Researcher: An aspartate on a surface loop lies amid this site on our target, a RidA family protein from Pseudomonadota. The binder is an antibody Fv.

The target sequence is: MRSMEVDMIRTLETDKAPKPLSAYAQGIEIPPGHRVVHVSGQVGVTLDGQIPADPARQHELAWENALAVLAAAGMDHTHIVDAHCYITERSHLGIYRATRDRFLKGHRPAATLLIVAGLADERLVVEVDLVAAAGAAGPAT

The starting design is: VH: EVQLQQSGAELVKPGASVKLSCTASGFTLSRYFIHWVKQRPEQGLEWIGRIFAGTGETRYDPKFQGKATITADTSSNSAYLQVSSLTSEDTAVYYCARQYTIINIMAYWGQGTSVTVSS VL: DIQMTQTTSSLSASLGDRVTISCRASQDISKHLNWYQQKPDGTVKLLIYYTSKLHSGVPSRFSGSGSGTDYSLTISNLEQEDVATYFCQQDYDYPYTFGGGTKLEIK

A model of the two together, with the target as the first chain:
């Protein structure tokens, strides 16, 4: 009785671990047969290599860049199963949350946020990497 | 210029199926999500579902599961909506729409195809 | 499913007027609210996305606002070409859902 040949991606919940304090899932299970995409860490840089000084603009760019990589694989934000975000300033938590909510909408993947000592260029304030998954579907003919 | 050209009006009998087309010009269909939206007479708009044309992956509103089938043919740069087991409730105008590249906003709409189901 | 409500189904105004069309969501949709214009001939166009961002080519007399569950579209300096039905739509979560529409006529 499977509608597809692949089980659905499953959100995990347990009262044996703390409830999420923010907009994320405690865990996500990817069953066998899913196509999985790993998005390398994306930073707040324009296509022509410019790093904006405004932290909010860098956060926006990092998410746009990460979603552009997903779009190349035919995936959108609802395919994200895990998001890692690395920021350099605790005072940017409000920017981080607003930006994440804008791009994830109501979707709740597994997530990790770290405040780190720095990123590869001193001007960078944010980096985002993603894991995404989708059920197996052939190319359209 | 981004355009979506939809097939012509259909008059069909109850119990039959209809297949509507949506042909892209000004962009390569296989790189975009295409959405389908239904509008019954004197009623609002209903989102049916969407496809990523390059992979054929679909998502549907549950109330259209089994009723609607969305497909794409990258060689003809076209997406399709098939509506099966037609009843009078399927009498509607059906729109296709392309979203923006990275955000799920239905930015560019076809002209609509009228489907009339009559005995 | 997230229900979208436009309590005003039709509305008459004069050329040059400022009108506001309201839309309410059945839950917080975090500004993930779009506005569409449907002309009498059936043509549908995106006006505004993410509450207040204008789609390319949309005149600046259109503006949007809101948060949480309550949203509005404002049309200032009404023109004859604004005769249409206006739909709000949430894209916060699937399935996407639309308000029932507000038909605008110029008297």
């Amino acid at each position: 009785m499977r509608s597809m040949e692949v089980d659905m991606i499953r959100t995990l919940e347990t009262d044996k671990a703390p409830k999420p304090l923010s907009a994320y899932a405690q865990g996500i299970e990817i069953p066998p047969g899913h196509r999985v995409v790993h998005v390398s860490g994306q930073v707040g840089v324009t296509l022509d290599g410019q790093i904006p000084a405004d932290p909010a603009r860098q956060h926006e760019l990092a998410w746009e860049n990460a979603l552009a990589v997903l779009a190349a694989a035919g995936m959108d934000h609802t395919h994200i199963v895990d998001a890692h975000c690395y920021i350099t300033e605790r005072s940017h938590l409000g920017i981080y949350r607003a930006t994440r909510d804008r791009f994830l909408k109501g979707h709740r993947p597994a997530a990790t946020l770290l405040i780190v000592a720095g990123l590869a260029d001193e001007r960078l304030v944010v980096e985002v990497d993603l894991v995404a998954a989708a059920g197996a579907a052939g190319p359209a003919t | 210029e981004v355009q979506l050209q939809q097939s012509g009006a259909e008059l069909v009998k109850p119990g039959a199926s209809v297949k509507l087309s949506c042909t892209a010009s000004g962009f390569t269909l296989s790189r975009y999500f295409i959405h389908w939206v239904k509008q019954r007479p004197e009623q609002g708009l209903e989102w049916i579902g969407r496809i990523f044309a390059g992979t054929g992956e679909t998502r549907y509103d549950p109330k259209f599961q089994g009723k609607a089938t969305i497909t794409a043919d990258t060689s003809s740069n076209s997406a399709y909506l098939q509506v099966s087991s037609l009843t009078s409730e399927d009498t509607a105008v059906y729109y296709c729409a392309r979203q923006y590249t990275i955000i799920n906003i239905m930015a560019y709409w076809g002209q609509g195809t009228s489907v009339t189901v009559s005995s | 499913d997230i229900q979208m409500t436009q309590t005003t189904s039709s509305l008459s105004a004069s050329l040059g007027d400022r009108v506001t069309i309201s839309c309410r969501a059945s839950q917080d949709i975090s500004k993930h609210l779009n506005w569409y214009q449907q002309k009498p001939d059936g043509t549908v166009k995106l006006l505004i996305y993410y509450t207040s961002k204008l789609h390319s080519g949309v005149p600046s007399r259109f503006s949007g606002s809101g948060s949480g569950t309550d949203y509005s579209l404002t049309i200032s300096n009404l023109e004859q070409e604004d005769v249409a039905t206006y739909f709000c739509q949430q894209d916060y979560d699937y399935p996407y859902t639309f308000g029932g529409g507000t038909k605008l006529e110029i008297k």

Modeller: Every structure and binding effect we discuss is a computational prediction, not a measurement. H: and L: mark the binder's heavy and light chains, numbered sequentially rather than by an antibody scheme. Target residues, like that aspartate, Asp76, have no prefix. Each step edits the incumbent, the best design so far.

Researcher: H:Asn104, in CDR-H3, lies against Asp76 and hydrogen-bonds to it. With serine in place of H:Asn104, which way would binding move?

Modeller: Sharply downward, the predictions say, so the starting design stays. No reliable bound arrangement emerges. Serine is also polar, but may be too short to fill this spot.

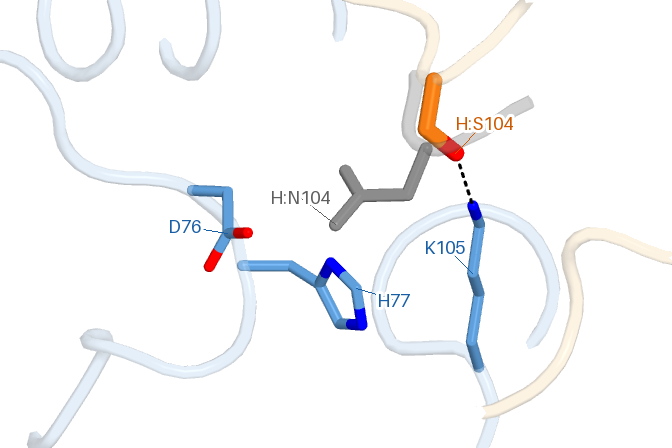
Serine in place of H:Asn104 near Asp76, His77 and Lys105, with the old side chain gray, the new one orange and target residues blue. These views use one predicted model apiece and draw its polar contacts as dashes; the text counts only contacts that most of the models share.

Researcher: Its neighbour H:Ile103 has no steady target contact. Up, down or flat with leucine in place of H:Ile103?

Modeller: About flat, as computed, and isoleucine stays. Leucine finds no lasting partner either, which may be why. Elsewhere, L:His32 gains a hydrogen bond to the Arg102 backbone, while L:Tyr92 loses its bond to Arg108.

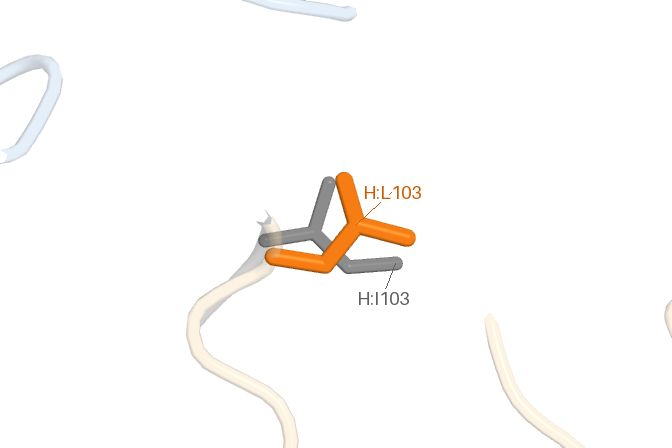
Leucine in place of H:Ile103, with no target residue near enough to draw.

Researcher: Now combine histidine in place of H:Phe52, which rests on Gly74 from CDR-H2, leucine in place of H:Ile103, and phenylalanine in place of H:Asn104, the Asp76 partner. The claim is that this binds better. Agree or disagree?

Modeller: Disagree; it is predicted to bind worse and is dropped. H:His52 keeps the Gly74 contact and hydrogen-bonds to the Ala71 backbone, while H:Leu103 grazes Phe103. H:Phe104 touches Asp76 without hydrogen bonding, and light-chain bonds to the Asp101 and Gly106 backbones disappear. A bulky ring may suit that polar spot poorly, but this step cannot assign blame.

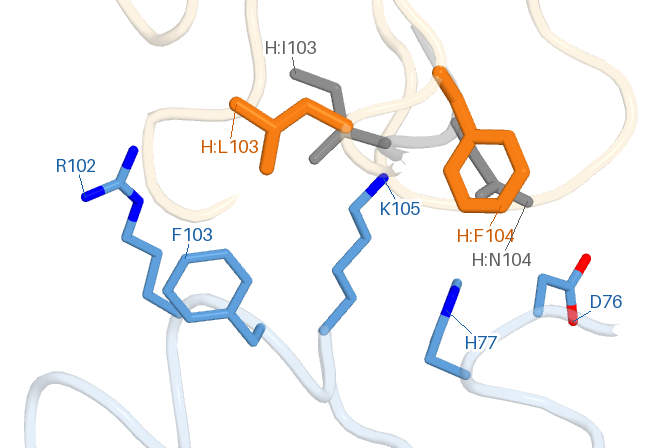
Phenylalanine in place of H:Asn104 and leucine in place of H:Ile103, near Asp76, His77, Phe103 and Lys105.

Researcher: H:Arg50, in CDR-H2, forms a salt bridge with Asp76. Would aspartate in place of H:Arg50 cost the binder its grip?

Modeller: Yes, its predicted grip loosens greatly, and arginine stays. The variant has no dependable pose, probably because the edit removes the bridge and sets one negative charge near another.

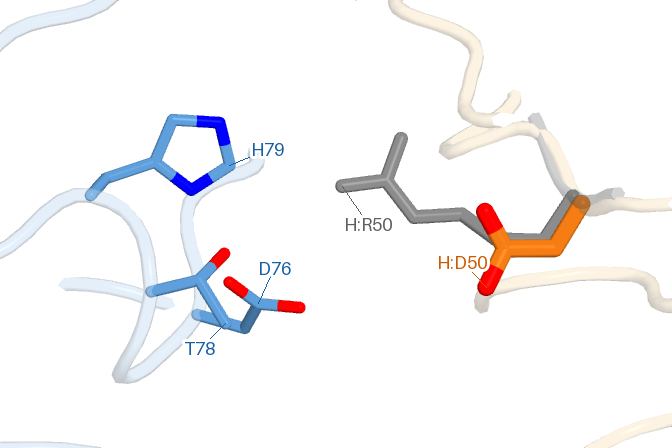
Aspartate in place of H:Arg50, overlaid on the incumbent's pose beside Asp76, Thr78 and His79.

Researcher: L:Tyr94, in CDR-L3, leans on Thr78. Where does phenylalanine in place of L:Tyr94 land relative to the incumbent?

Modeller: Above it in predicted binding, making this the new incumbent. The ring still meets Thr78, and H:Arg50 gains a hydrogen bond to that threonine, though H:Ile102 loses touch with Glu64. Removing the hydroxyl may give the arginine better access.

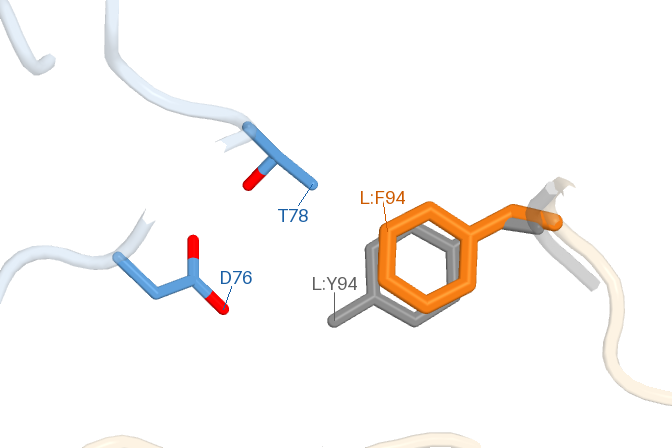
Phenylalanine in place of L:Tyr94, beside Asp76 and Thr78.

Researcher: L:Tyr92, also in CDR-L3, lies across Lys105 and Gly106, bonds backbone to backbone with Gly106, and hydrogen-bonds to Arg108. Suppose the incumbent acquires threonine in place of L:Tyr92. Which direction does binding take?

Modeller: Far downward, by prediction, so tyrosine stays. No convincing complex forms. A short, branched side chain probably can neither cover that target loop nor reach Arg108.

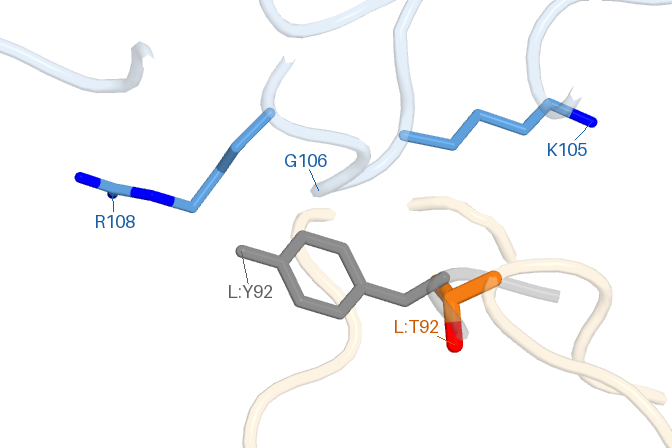
Threonine in place of L:Tyr92, near Lys105, Gly106 and Arg108.

Researcher: H:Asn104 still hydrogen-bonds to Asp76. Is binding up, down or flat with histidine in place of H:Asn104?

Modeller: Steeply down in the model, so asparagine remains. Histidine also bonds to Asp76, but the binder shifts. L:Lys53 gains a salt bridge with Glu60, while the bonds from H:Arg50 to Thr78 and L:His32 to the Asp101 backbone vanish. Hydrogen bonding alone seems insufficient here; size and shape probably matter too.

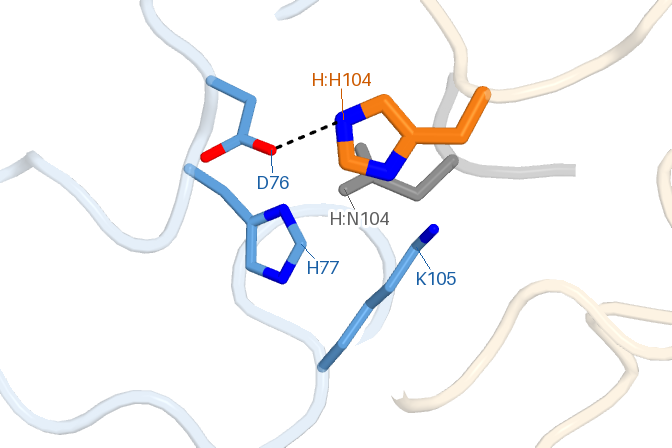
Histidine in place of H:Asn104, near Asp76, His77 and Lys105.

Researcher: Take tyrosine in place of H:Phe33, serine in place of H:Gly54 and lysine in place of L:Asp91. The CDR-H1 phenylalanine touches Gly74, Asp76 and His79, the glycine has no steady partner, and the aspartate salt-bridges to Lys105. Say the claim is that this binds better: agree or disagree?

Modeller: Disagree; modelled binding is far worse, and nothing is kept. There is no trustworthy pose. Repulsion between the new lysine and Lys105 is plausible, but the other edits could contribute.

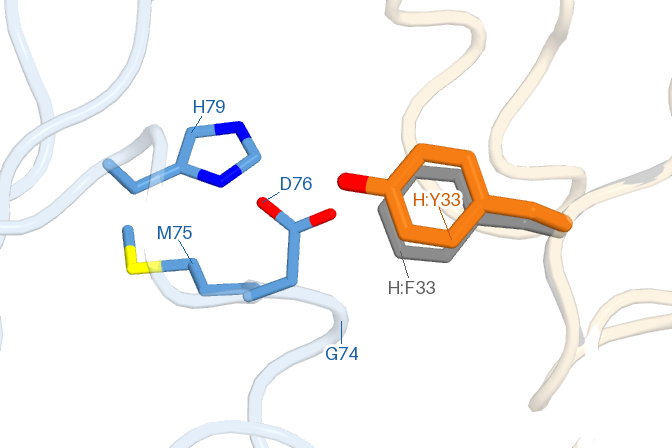
Tyrosine in place of H:Phe33, overlaid on the incumbent's pose near Gly74, Met75, Asp76 and His79.

Researcher: Would serine in place of L:Tyr92, the partner of Lys105, Gly106 and Arg108, loosen the grip?

Modeller: Yes, severely in the prediction, so it is dropped. Like threonine, serine yields no settled pose, suggesting that a hydroxyl cannot substitute for the ring's surface and reach.

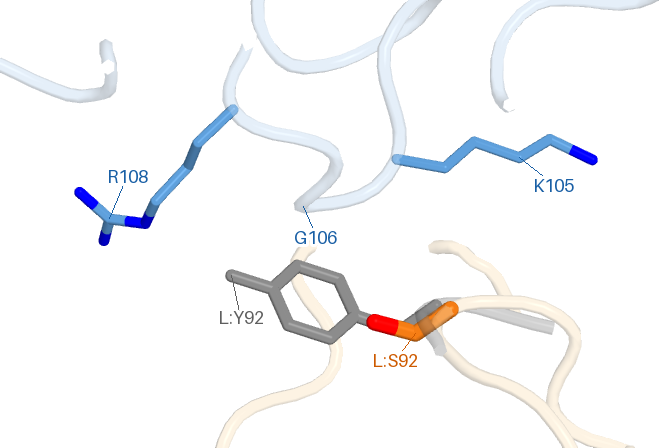
Serine in place of L:Tyr92, near Lys105, Gly106 and Arg108.

Researcher: H:Phe52 still rests on Gly74. Where does histidine in place of H:Phe52 land by itself?

Modeller: Above the incumbent in computed binding, and it carries forward. Histidine keeps the Gly74 contact, H:Phe33 loses its own, and H:Ile102 regains Glu64. These contacts do not clearly explain the gain.

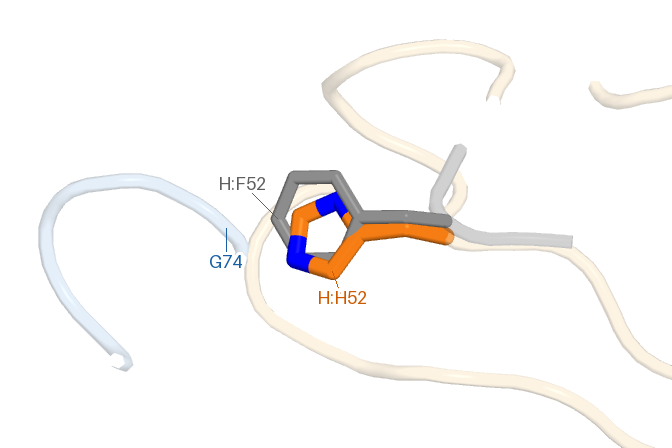
Histidine in place of H:Phe52, beside Gly74.

Researcher: H:Phe33 now touches Asp76. In CDR-L2, L:Tyr50 lies against Arg102, and L:Lys53 holds a like charge nearby. Which way would binding go with isoleucine in place of H:Phe33, lysine in place of L:Tyr50 and alanine in place of L:Lys53?

Modeller: A long way downward in the prediction, so the incumbent holds. No credible pose appears. Losing both rings may outweigh any charge relief, especially with a new lysine near Arg102.

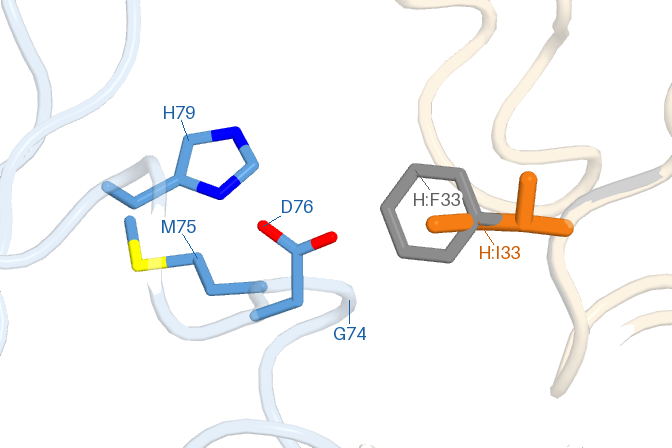
Isoleucine in place of H:Phe33, overlaid on the incumbent's pose near Gly74, Met75, Asp76 and His79.

Researcher: H:Thr101 brushes Ala71, H:Asn104 bonds to Asp76 and touches His77, and L:Phe94 meets Thr78. Up, down or flat with valine in place of H:Thr101, phenylalanine in place of H:Asn104 and tyrosine in place of L:Phe94?

Modeller: Down by a large computed margin, so all are discarded. Valine has no steady contact, H:Phe104 meets Asp76 without bonding, and L:Tyr94 stays on Thr78. The binder shifts, and H:Arg50 loses its Thr78 bond. Bulk near Asp76 and the restored hydroxyl may both contribute.

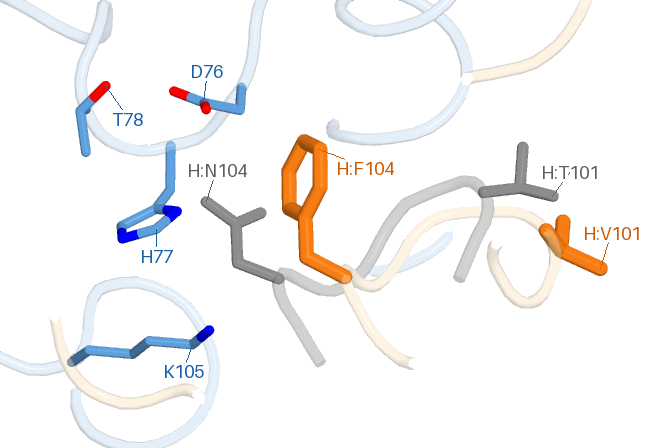
Phenylalanine in place of H:Asn104 and valine in place of H:Thr101, with Asp76, His77, Thr78 and Lys105.

Researcher: Consider leucine in place of H:His52, tyrosine in place of H:Ile102 and tyrosine in place of L:Phe94. The histidine touches Gly74, the phenylalanine Thr78, and the isoleucine a helix at Glu64, Leu67 and Ala68. Would you agree that this binds better?

Modeller: No, it is expected to bind far worse, and the incumbent stands. The variant's placement is unresolved. H:Tyr102 might crowd the helix, but both earlier beneficial edits are also lost.

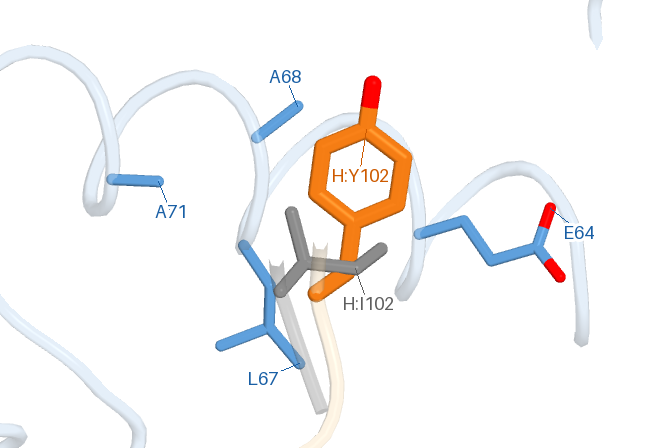
Tyrosine in place of H:Ile102, near Glu64, Leu67, Ala68 and Ala71.

Researcher: Try asparagine in place of H:Tyr100, valine in place of H:Ile102 and serine in place of L:Asp93. Only the isoleucine has steady contacts, on that helix. Would the grip slip?

Modeller: No, the modelled grip tightens, and all three enter the incumbent. Valine keeps the helix contacts, while the other two have no regular partner. H:Phe33 gains Gly74 and His79, and H:Gln99 hydrogen-bonds to Asp76 as H:Asn104 stops doing so. The loops may settle more favourably, but no single edit can take credit.

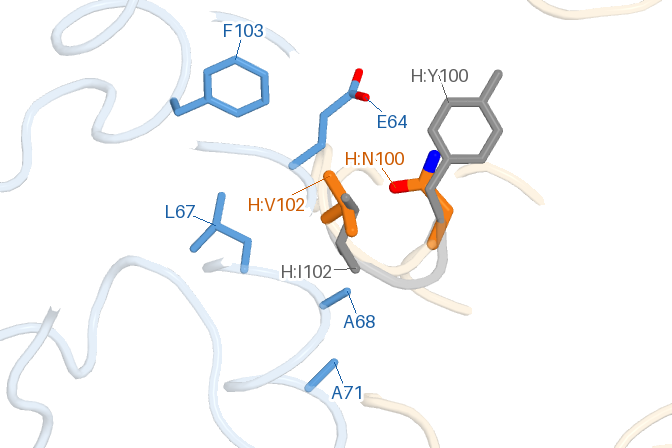
Valine in place of H:Ile102 and asparagine in place of H:Tyr100, with Glu64, Leu67, Ala68, Ala71 and Phe103.

Researcher: H:Phe33 now spans Gly74, Met75, Asp76 and His79. Where does leucine in place of H:Phe33 land?

Modeller: Far below the incumbent in predicted binding, so phenylalanine stays. No reliable complex emerges. Leucine is hydrophobic too, so the broad, flat ring is probably what suits this surface.

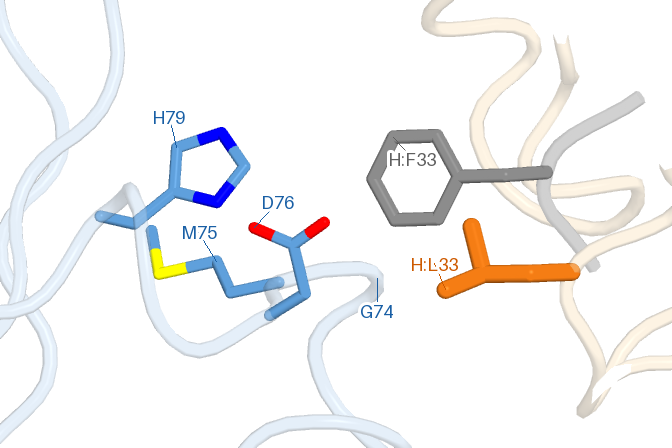
Leucine in place of H:Phe33, near Gly74, Met75, Asp76 and His79.

Researcher: H:Arg50 bridges to Asp76 and bonds to Thr78. With histidine in place of H:Arg50, where would binding head?

Modeller: Strongly downward, the model says, and arginine remains. The variant finds no clear pose. Histidine is shorter and mostly neutral, so it probably lacks both the reach and the charge.

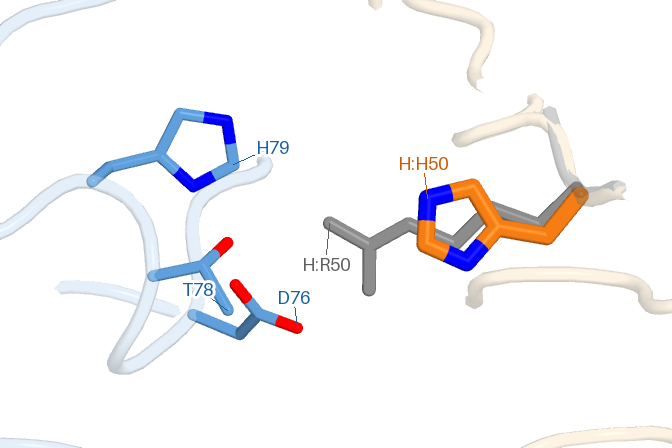
Histidine in place of H:Arg50, overlaid on the incumbent's pose beside Asp76, Thr78 and His79.

Researcher: Which design comes out best?

Modeller: The one carrying H:His52, H:Asn100, H:Val102, L:Ser93 and L:Phe94. It is predicted to bind far better than the start, with a confidently modelled interface.

Its sequence is: VH: EVQLQQSGAELVKPGASVKLSCTASGFTLSRYFIHWVKQRPEQGLEWIGRIHAGTGETRYDPKFQGKATITADTSSNSAYLQVSSLTSEDTAVYYCARQNTVINIMAYWGQGTSVTVSS VL: DIQMTQTTSSLSASLGDRVTISCRASQDISKHLNWYQQKPDGTVKLLIYYTSKLHSGVPSRFSGSGSGTDYSLTISNLEQEDVATYFCQQDYSFPYTFGGGTKLEIK

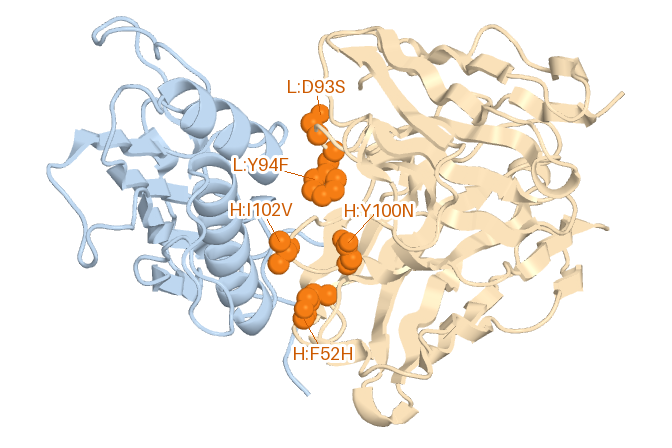
The final complex, with the target pale blue, the binder pale orange and side chains that differ from the start as orange spheres.

Researcher: What does this target want from a binder?

Modeller: Around Asp76, the predictions favour a long, positive side chain at H:Arg50, a flat ring at H:Phe33 and a compact amide at H:Asn104, which ends up hydrogen-bonded to His77. Around Lys105, they favour the aromatic reach of L:Tyr92 and probably the negative charge of L:Asp91, though that is never edited alone.

They also prefer histidine against Gly74 and a ring without a hydroxyl against Thr78, while a modest aliphatic residue such as H:Val102 fits the helix. They argue against placing like charge beside Asp76, shrinking or enlarging H:Asn104, and trading the rings of H:Phe33 or L:Tyr92 for smaller side chains.